# Exploring a minibinder interface with an HU family protein

Our target is an HU family DNA-binding protein from Nitrospinota.

Target sequence: MIRSDLAEKLALKMNISKLEADRLILTFCEAIEANLKKDGKVAIQGFGSFVLREYSPRTGKKPVSGEEIEIPARRKPAFRPSKELLKLVNNEREPRSLQSSKEVSQGLSISF

Starting binder sequence: SEDELVKFVAKASKKAEALFANMSKEELEEELKKLVKAFKEYAENRKDPKKIAKIGFLIIVILQKLDS

Predicted starting complex, target first:
Amino acid sequence: MIRSDLAEKLALKMNISKLEADRLILTFCEAIEANLKKDGKVAIQGFGSFVLREYSPRTGKKPVSGEEIEIPARRKPAFRPSKELLKLVNNEREPRSLQSSKEVSQGLSISF
Amino acid sequence: SEDELVKFVAKASKKAEALFANMSKEELEEELKKLVKAFKEYAENRKDPKKIAKIGFLIIVILQKLDS
């Protein structure tokens, strides 16, 4: 799913313009980038965190010429799921972690 | 770029769909409305980038759940 696909889905579900939905997504992206730049991570309590994973510089070879090149140090974003989320995905969770849809909805609204 | 970040977030949010497994479509849509309202309020004030990020992630998780 790319940004424009996400904006279309948000616009449809919220009955707003695609332009407004796109602005919301851009604001979200800026918030993620700001937190990564400042702290090196963005923690989403109960879900996991976005982190920067660092890869060391190394020497490699071009596939065709065999020429030695230096591969620079690099950073890539990664998502690290929480233990709670991993348990749910792997069917290790308590079957009744959510009791009713009303209680879950209130919990999501409060968990800011 | 923003497109690469969105792709990455979308992949991560798919794993989080399980957290909403017990919510009906109507309940998810109502929660989405609440989250977007809160998102706009925090984004307008630019007060707390961590909350903006958290609310935005939850919006994406719900959108993905509704699409499934």
């Amino acid at each position: 799913m790319i940004r424009s696909d996400l904006a279309e889905k948000l616009a449809l579900k919220m009955n707003i313009s695609k332009l407004e939905a796109d602005r919301l997504i851009l604001t979200f992206c800026e918030a993620i980038e700001a937190n990564l730049k400042k702290d090196g991570k963005v923690a989403i309590q109960g879900f996991g965190s976005f982190v920067l994973r660092e890869y060391s510089p190394r020497t490699g070879k071009k596939p065709v010429s065999g020429e030695e090149i230096e591969i620079p140090a690099r950073r890539k974003p990664a998502f690290r799921p929480s233990k709670e989320l991993l348990k749910l995905v792997n069917n290790e969770r308590e079957p009744r972690s959510l009791q009713s849809s009303k209680e879950v909805s209130q919990g999501l609204s409060i968990s800011f | 770029s923003e497109d690469e970040l969105v792709k990455f977030v979308a992949k991560a949010s798919k794993k989080a769909e399980a957290l909403f497994a017990n919510m009906s479509k109507e309940e998810l849509e109502e929660e989405l409305k609440k989250l977007v309202k809160a998102f706009k309020e925090y984004a307008e004030n630019r007060k707390d980038p961590k909350k903006i990020a958290k609310i935005g992630f939850l919006i994406i998780v719900i959108l993905q759940k509704l699409d499934s």

Every structure and binding outcome we discuss is a computed prediction, not a measurement.

## A12F and K54W

We begin with the starting binder as the current lead and try A12F with K54W. Ala12, in helix 1, rests against target Phe50 and Phe79, while Lys54, in helix 3, touches target Ile44. Note the prediction for this pair: binding goes down, so we keep neither. The candidate cannot be placed reliably. Crowding by the larger rings is plausible, but we cannot say which mutation is responsible.

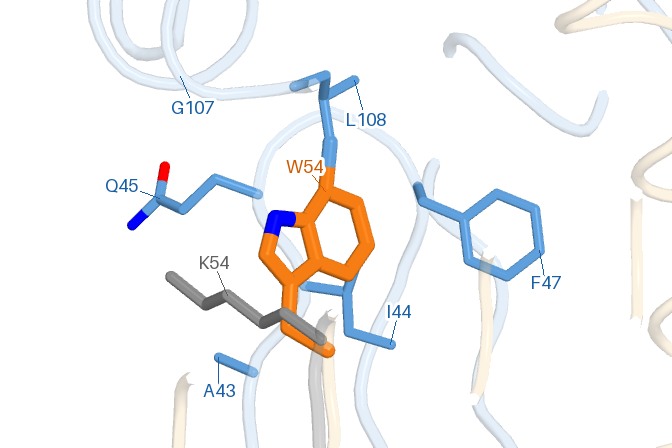
K54W, with the old side chain in gray, the new one in orange, and target residues including Ile44, Gln45 and Phe47 in blue. In every panel, a dashed line is a polar contact in that particular model; only those that persist from model to model count as bonds in the text.

## V9A

Now take V9A. Val9, in helix 1, sits against target Phe28 and Phe50. Per the model, binding drops far below that of the current lead, and no dependable pose emerges. This mutation acts alone, so we can infer that valine's branched side chain fills space against those rings that alanine cannot reach.

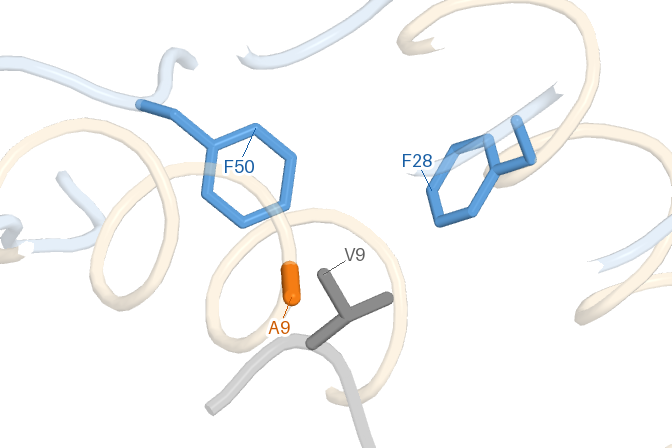
V9A, overlaid on the earlier design's pose, beside target Phe28 and Phe50.

## V6L, K34Y and V36G

This candidate combines V6L, K34Y and V36G. Val6, in helix 1, touches target Arg3 and Leu6. In helix 2, Lys34 has no regular partner and Val36 meets target Met14. Given these mutations, the binder is expected to bind about as well as before, and we leave them behind. The new leucine reaches target Arg3, Ile25, Phe28 and Cys29, the tyrosine finds no partner, and the glycine only grazes target Met14. Gains and losses may cancel.

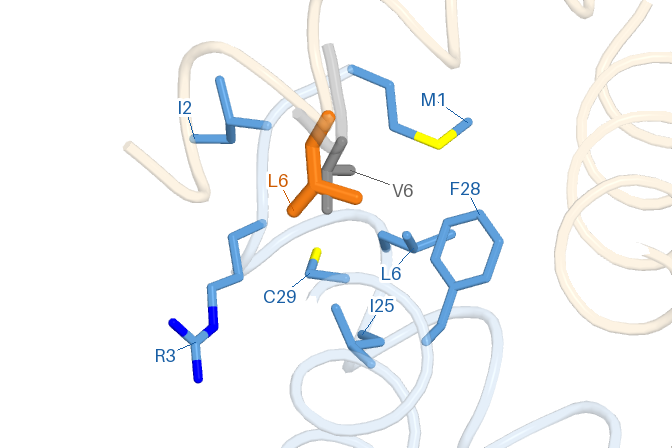
V6L among target residues including Arg3, Ile25, Phe28 and Cys29.

## D67E

Consider D67E in helix 3, where Asp67 forms a salt bridge with target Lys9. For this variant, we'd expect binding on par with the current lead's, so aspartate stays. Glutamate keeps the bridge, suggesting that either acid can reach the flexible lysine.

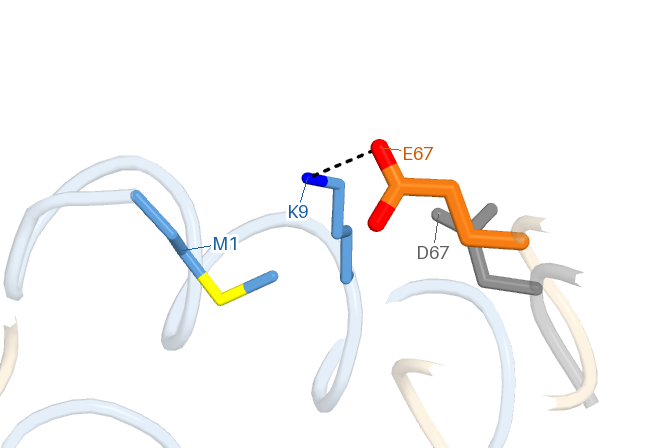
D67E beside target Met1 and Lys9.

## F8G and F39H

Next come F8G and F39H. Phe8, in helix 1, contacts target Phe50, Pro77, Ala78 and Phe79. Phe39, in helix 2, lies against target Leu24, Thr27 and Phe28. Our note on this pair: predicted binding falls sharply, with no trustworthy pose. Removing one ring and making the other more polar probably costs hydrophobic packing, though we cannot separate the effects.

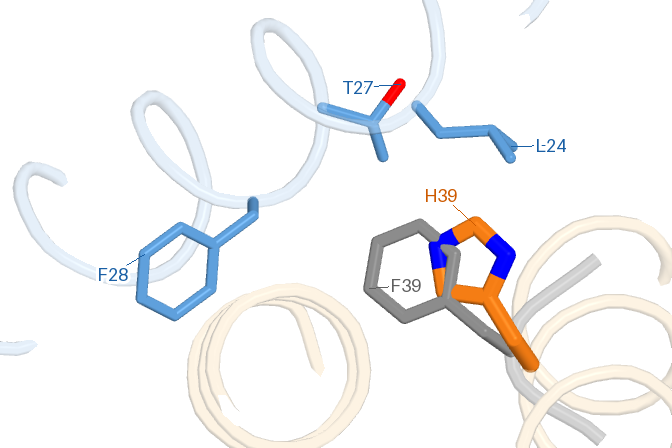
F39H, overlaid on the earlier design's pose, with target Leu24, Thr27 and Phe28.

## V6Q and M23S

V6Q replaces the valine against target Arg3 and Leu6, and M23S shortens a loop residue touching target Val104. Per the model, binding moves downward from the current lead. Neither new residue holds a contact, and as the binder shifts, its Leu5 loses target Cys29 and Ile32. Less hydrophobic side chains may leave it less firmly seated.

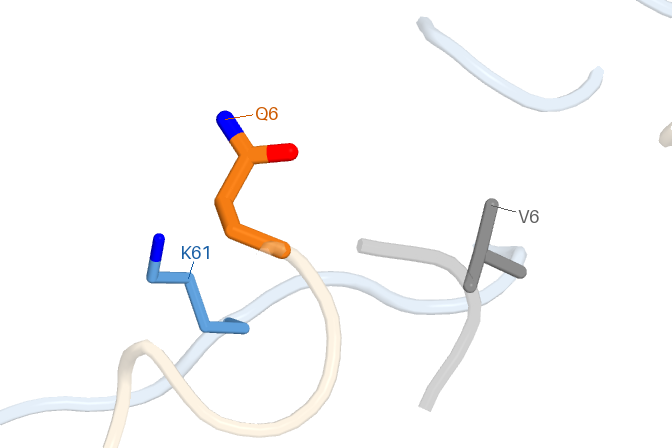
V6Q with target Lys61, the old binder overlaid on the new pose.

## E2L and L58G

What about E2L with L58G? Glu2, in helix 1, touches target Leu26 and Cys29, and Leu58, in helix 3, meets target Phe47. With both mutations, the binder is predicted to bind much the same, so the current lead stands. The new leucine keeps target Leu26, while the glycine has no lasting contact. Neither original side chain appears essential here.

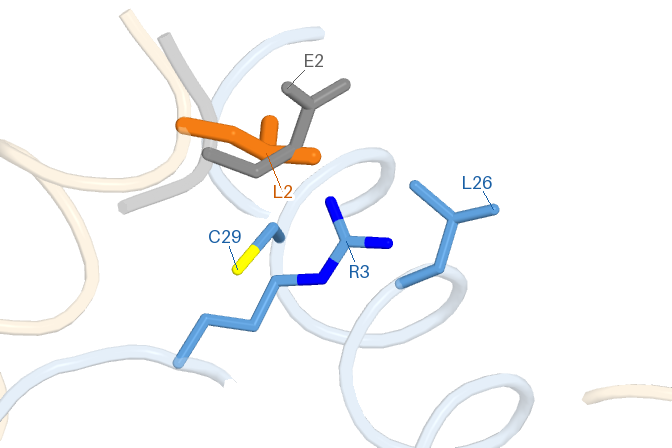
E2L near target Arg3, Leu26 and Cys29.

## A10V and L63D

Here we pair A10V with L63D. Ala10, in helix 1, touches target Met1, and Leu63, in helix 3, lies against target Leu10 and Lys13. For this candidate, we'd expect much weaker binding than the current lead's. Its placement is uncertain, but putting a charge against a target leucine is a plausible cost. The valine could also contribute.

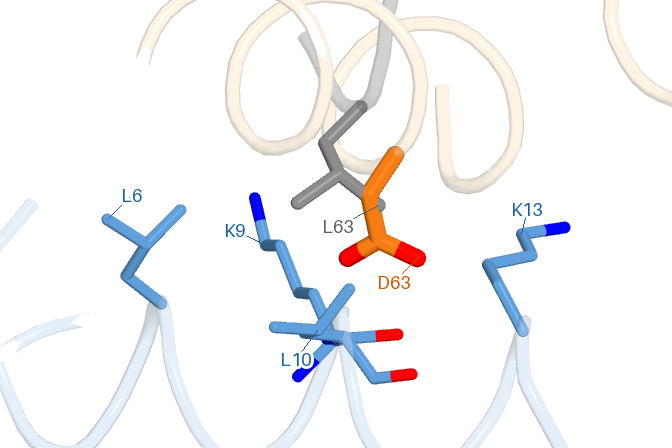
L63D, overlaid on the earlier design's pose, with target Leu6, Lys9, Leu10 and Lys13.

## E27L

E27L changes a helix 2 glutamate that just brushes target Ser101. Note on E27L: predicted binding stays put, and we don't adopt it. Leucine finds no consistent partner, probably because the position is too peripheral.

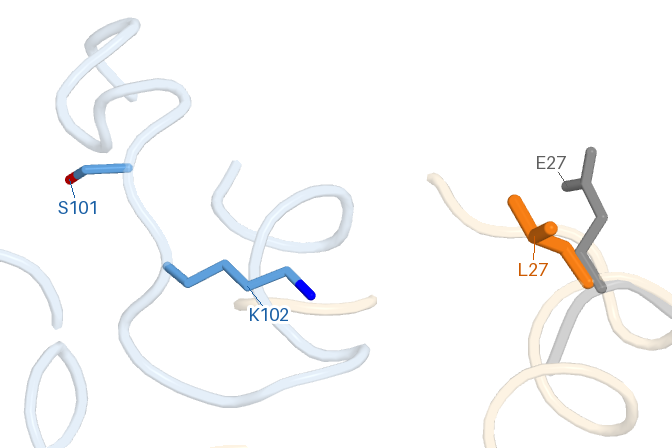
E27L near target Ser101 and Lys102.

## K7R

Back in helix 1, K7R replaces a lysine resting on target Ile2. Per the model, binding moves upward, and this becomes the current lead. Arginine itself only skims target Met1 and Ile2. Elsewhere, binder Asp3 gains a hydrogen bond to the backbone of target Arg3, and binder Leu19 gains packing and a backbone hydrogen bond with target Arg96. The benefit may be indirect, since arginine's own contacts don't explain it.

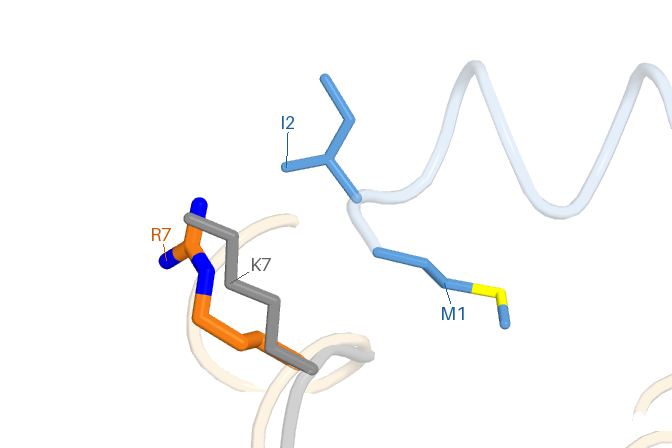
K7R beside target Met1 and Ile2.

## A10L, K15Q and V36L

Now we try A10L, K15Q and V36L. Ala10 meets target Met1 and Val36 meets target Met14, while Lys15, in helix 1, grazes target Pro81, Leu85 and Val89. Given all three, the binder is expected to bind no differently, so none is kept. Leu10 adds target Ile2, Leu36 adds target Lys13, and Gln15 stays marginal. There seems to be room for both leucines, without a net benefit in this combination.

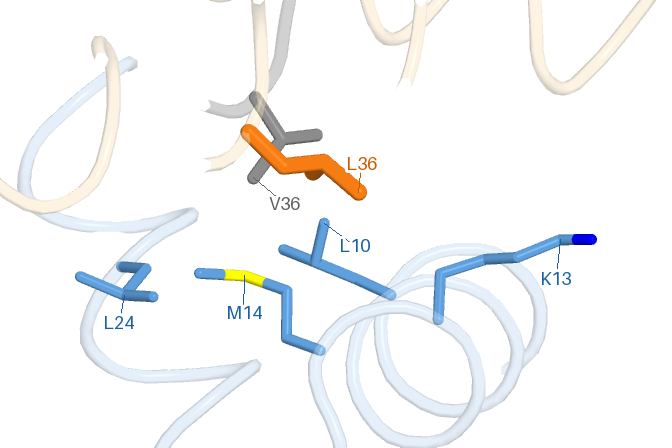
V36L with target Leu10, Lys13, Met14 and Leu24.

## E2K, V6E and F57L

E2K reverses a charge near the start of helix 1, and V6E replaces a valine now touching target Ile2, Arg3 and Leu6. F57L removes a helix 3 ring set against target Ile44, Phe47 and Phe50. We'd expect this candidate to bind far more weakly than the current lead, and it has no convincing pose. Lost aromatic packing or a charge in hydrophobic surroundings could be responsible.

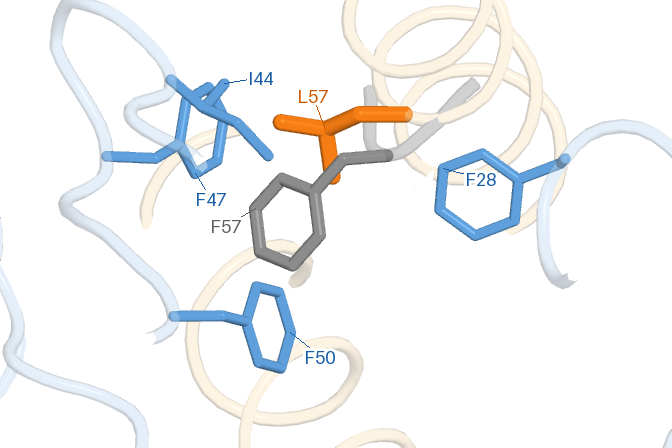
F57L among target Phe28, Ile44, Phe47 and Phe50.

## D3W, N22Y and K50Q

Take D3W, N22Y and K50Q together. Asp3, in helix 1, hydrogen-bonds to the backbone of target Arg3, loop residue Asn22 touches target Pro95, and Lys50, in helix 3, brushes target Asn35 and Asp39. Note the prediction: binding goes down. Tryptophan finds no stable partner, tyrosine meets target Leu98, and glutamine hydrogen-bonds with target Asn35 and Ala43. These gains may not repay the lost hydrogen bonds to target Arg3 and, from binder Leu19, to target Arg96.

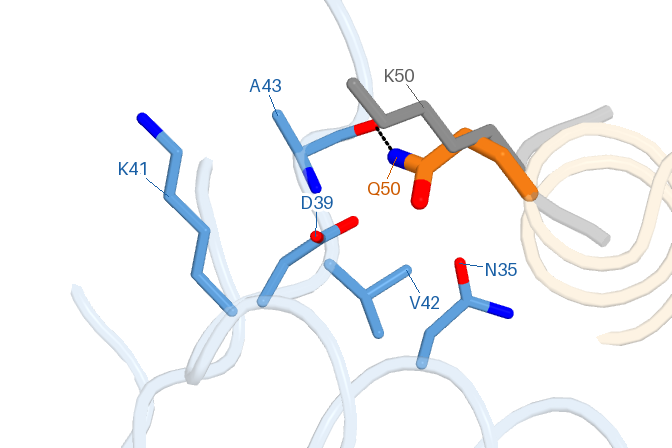
K50Q near target residues including Asn35, Asp39 and Ala43.

## F8I, L19K and E31K

F8I changes the ring against target Phe50, Pro77, Ala78 and Phe79. L19K replaces a helix 1 leucine contacting target Phe47, Leu88 and Arg96. E31K replaces a helix 2 glutamate that touches target Ser101 and hydrogen-bonds to target Ser105. Per the model, binding rises, and all three join the current lead.

Ile8 keeps those partners except target Phe79, so a branched hydrophobic residue apparently suffices. Lys19 loses target Arg96 but retains Phe47 and Leu88 and hydrogen-bonds to the backbone of target Gly46. Lys31 has no regular contact. The new hydrogen bond may help, but we cannot credit any one mutation.

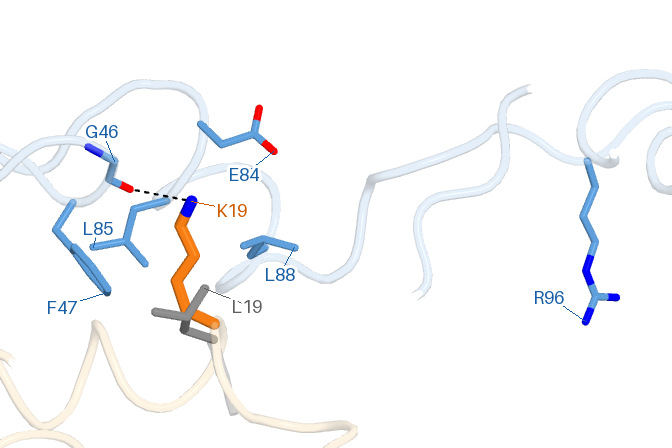
L19K among target residues including Gly46, Phe47, Leu88 and Arg96.

## E4D, L5F and K33R

Next are E4D, L5F and K33R. In helix 1, Glu4 touches target Lys76, and Leu5 nestles among target Cys29, Ile32, Glu33 and Pro77. Lys33, in helix 2, meets target Met14. With these mutations, the binder is predicted to bind worse. Asp4 loses its partner, Phe5 loses target Glu33, and Arg33 keeps target Met14. Perhaps the acid is too short, or the ring fits less comfortably than leucine.

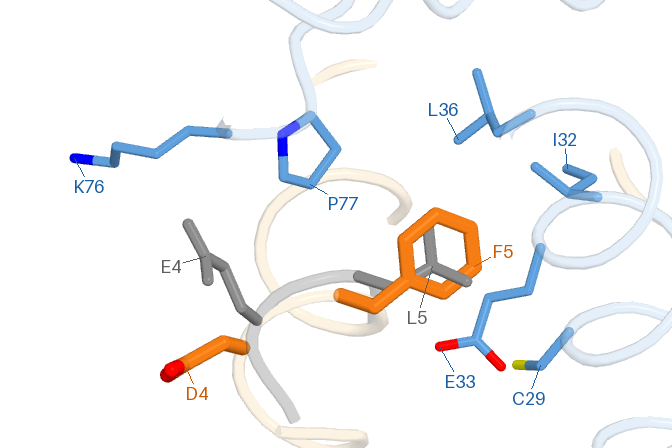
L5F and E4D with target residues including Cys29, Ile32, Lys76 and Pro77.

## S1T and L5R

S1T alters the binder's first residue, which lightly touches target Glu33, and L5R replaces that same leucine beside target Cys29 and Ile32. For this pair, we'd expect binding far below the current lead's, and no reliable pose is found. Arginine's charge probably suits this largely hydrophobic site poorly, although threonine's part is untested.

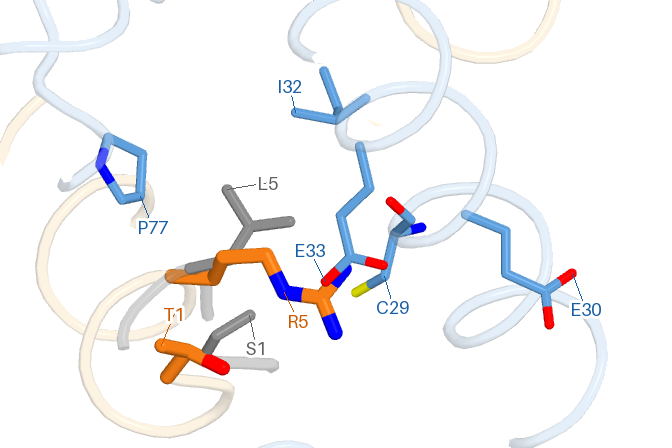
L5R and S1T, overlaid on the earlier design's pose, with target residues including Cys29, Ile32, Glu33 and Pro77.

## E2D, R7K and A12E

E2D, R7K and A12E all fall in helix 1. Glu2 now forms a salt bridge with target Arg3, Arg7 skims target Met1, and Ala12 faces target Phe50 and Phe79. Our note here: predicted binding drops steeply, leaving the pose unresolved. A larger, charged residue against those rings is a likely cost, but we have also shortened an acid and undone K7R.

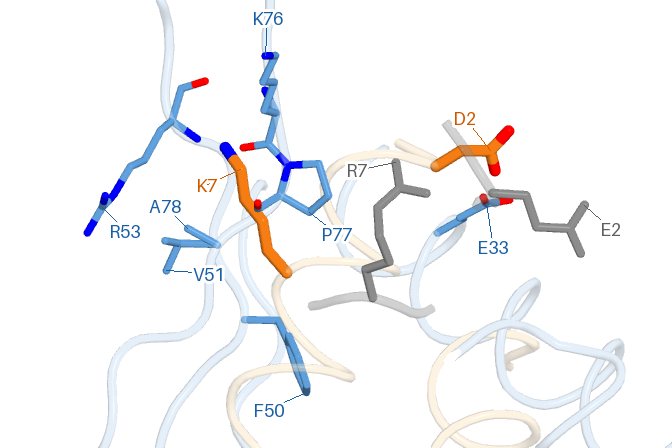
E2D and R7K, overlaid on the earlier design's pose, with target residues including Glu33, Phe50, Arg53 and Lys76.

## F20Y

F20Y adds a hydroxyl to a helix 1 ring resting on target Phe47. Per the model, binding moves neither up nor down, and phenylalanine stays. Tyrosine only grazes that partner, and binder Lys19 loses target Gly46 and Leu88. The contacts don't explain why these losses cost so little.

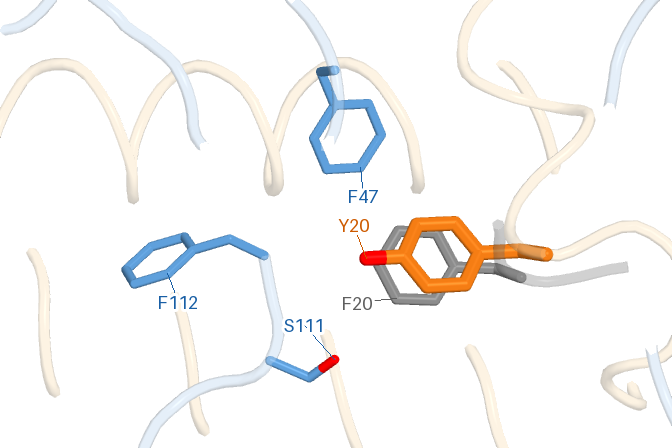
F20Y beside target Phe47, Ser111 and Phe112.

## K19E and P49N

K19E reverses the charge of the lysine contacting target Gly46, Phe47 and Leu88. P49N replaces a helix 3 proline that brushes target Ala31 and Asn35. Given both, the binder is predicted to bind better, and we keep them.

Glu19 still lies against target Phe47 and Leu88, and now forms salt bridges with target Arg93 and Arg96, plus backbone hydrogen bonds with target Arg96 and Ser97. Asn49 settles against target Ala31. An acid plausibly complements that positively charged target loop, though asparagine may share the credit.

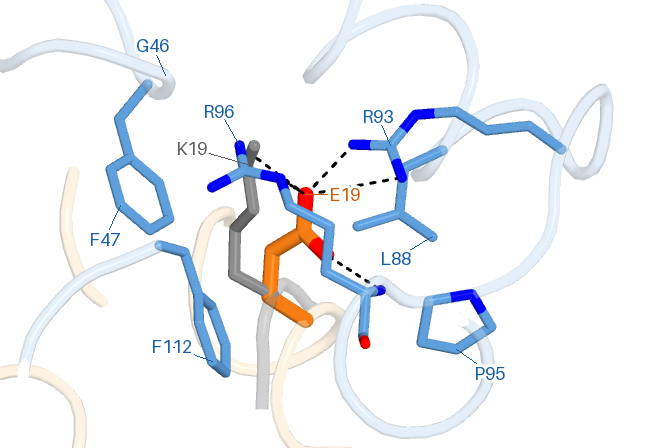
K19E among target residues including Phe47, Leu88, Arg93 and Arg96.

## The design and its interface

This last candidate is our overall best, with a confidently modelled interface and predicted binding far stronger than the starting binder's. It carries K7R, F8I, L19E, E31K and P49N.

Final binder sequence: SEDELVRIVAKASKKAEAEFANMSKEELEEKLKKLVKAFKEYAENRKDNKKIAKIGFLIIVILQKLDS

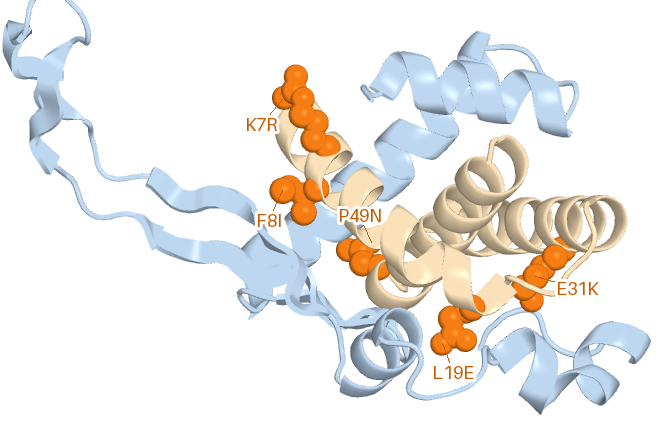
The final complex, with the target pale blue, the binder pale orange, and side chains that differ from the start as orange spheres.

So what does this target want? The predictions favor a hydrophobic binder face against target Phe28, Ile32, Phe47 and Phe50. Binder Val9 has the clearest support. Combined mutations also point to keeping binder Leu5, Phe39, Phe57 and Leu63, hydrophobic residues at 6 and 8, and a small alanine at 12.

Around that face, they favor arginine at binder position 7 and glutamate at 19, the latter facing target Arg93 and Arg96. Either acid at 67 can meet target Lys9, while binder positions 27, 34, 36 and 58 appear tolerant. The predictions argue against shrinking Val9 and, less directly, against glycine at 8, bulk at 12, or charges at 5, 6, 12 and 63.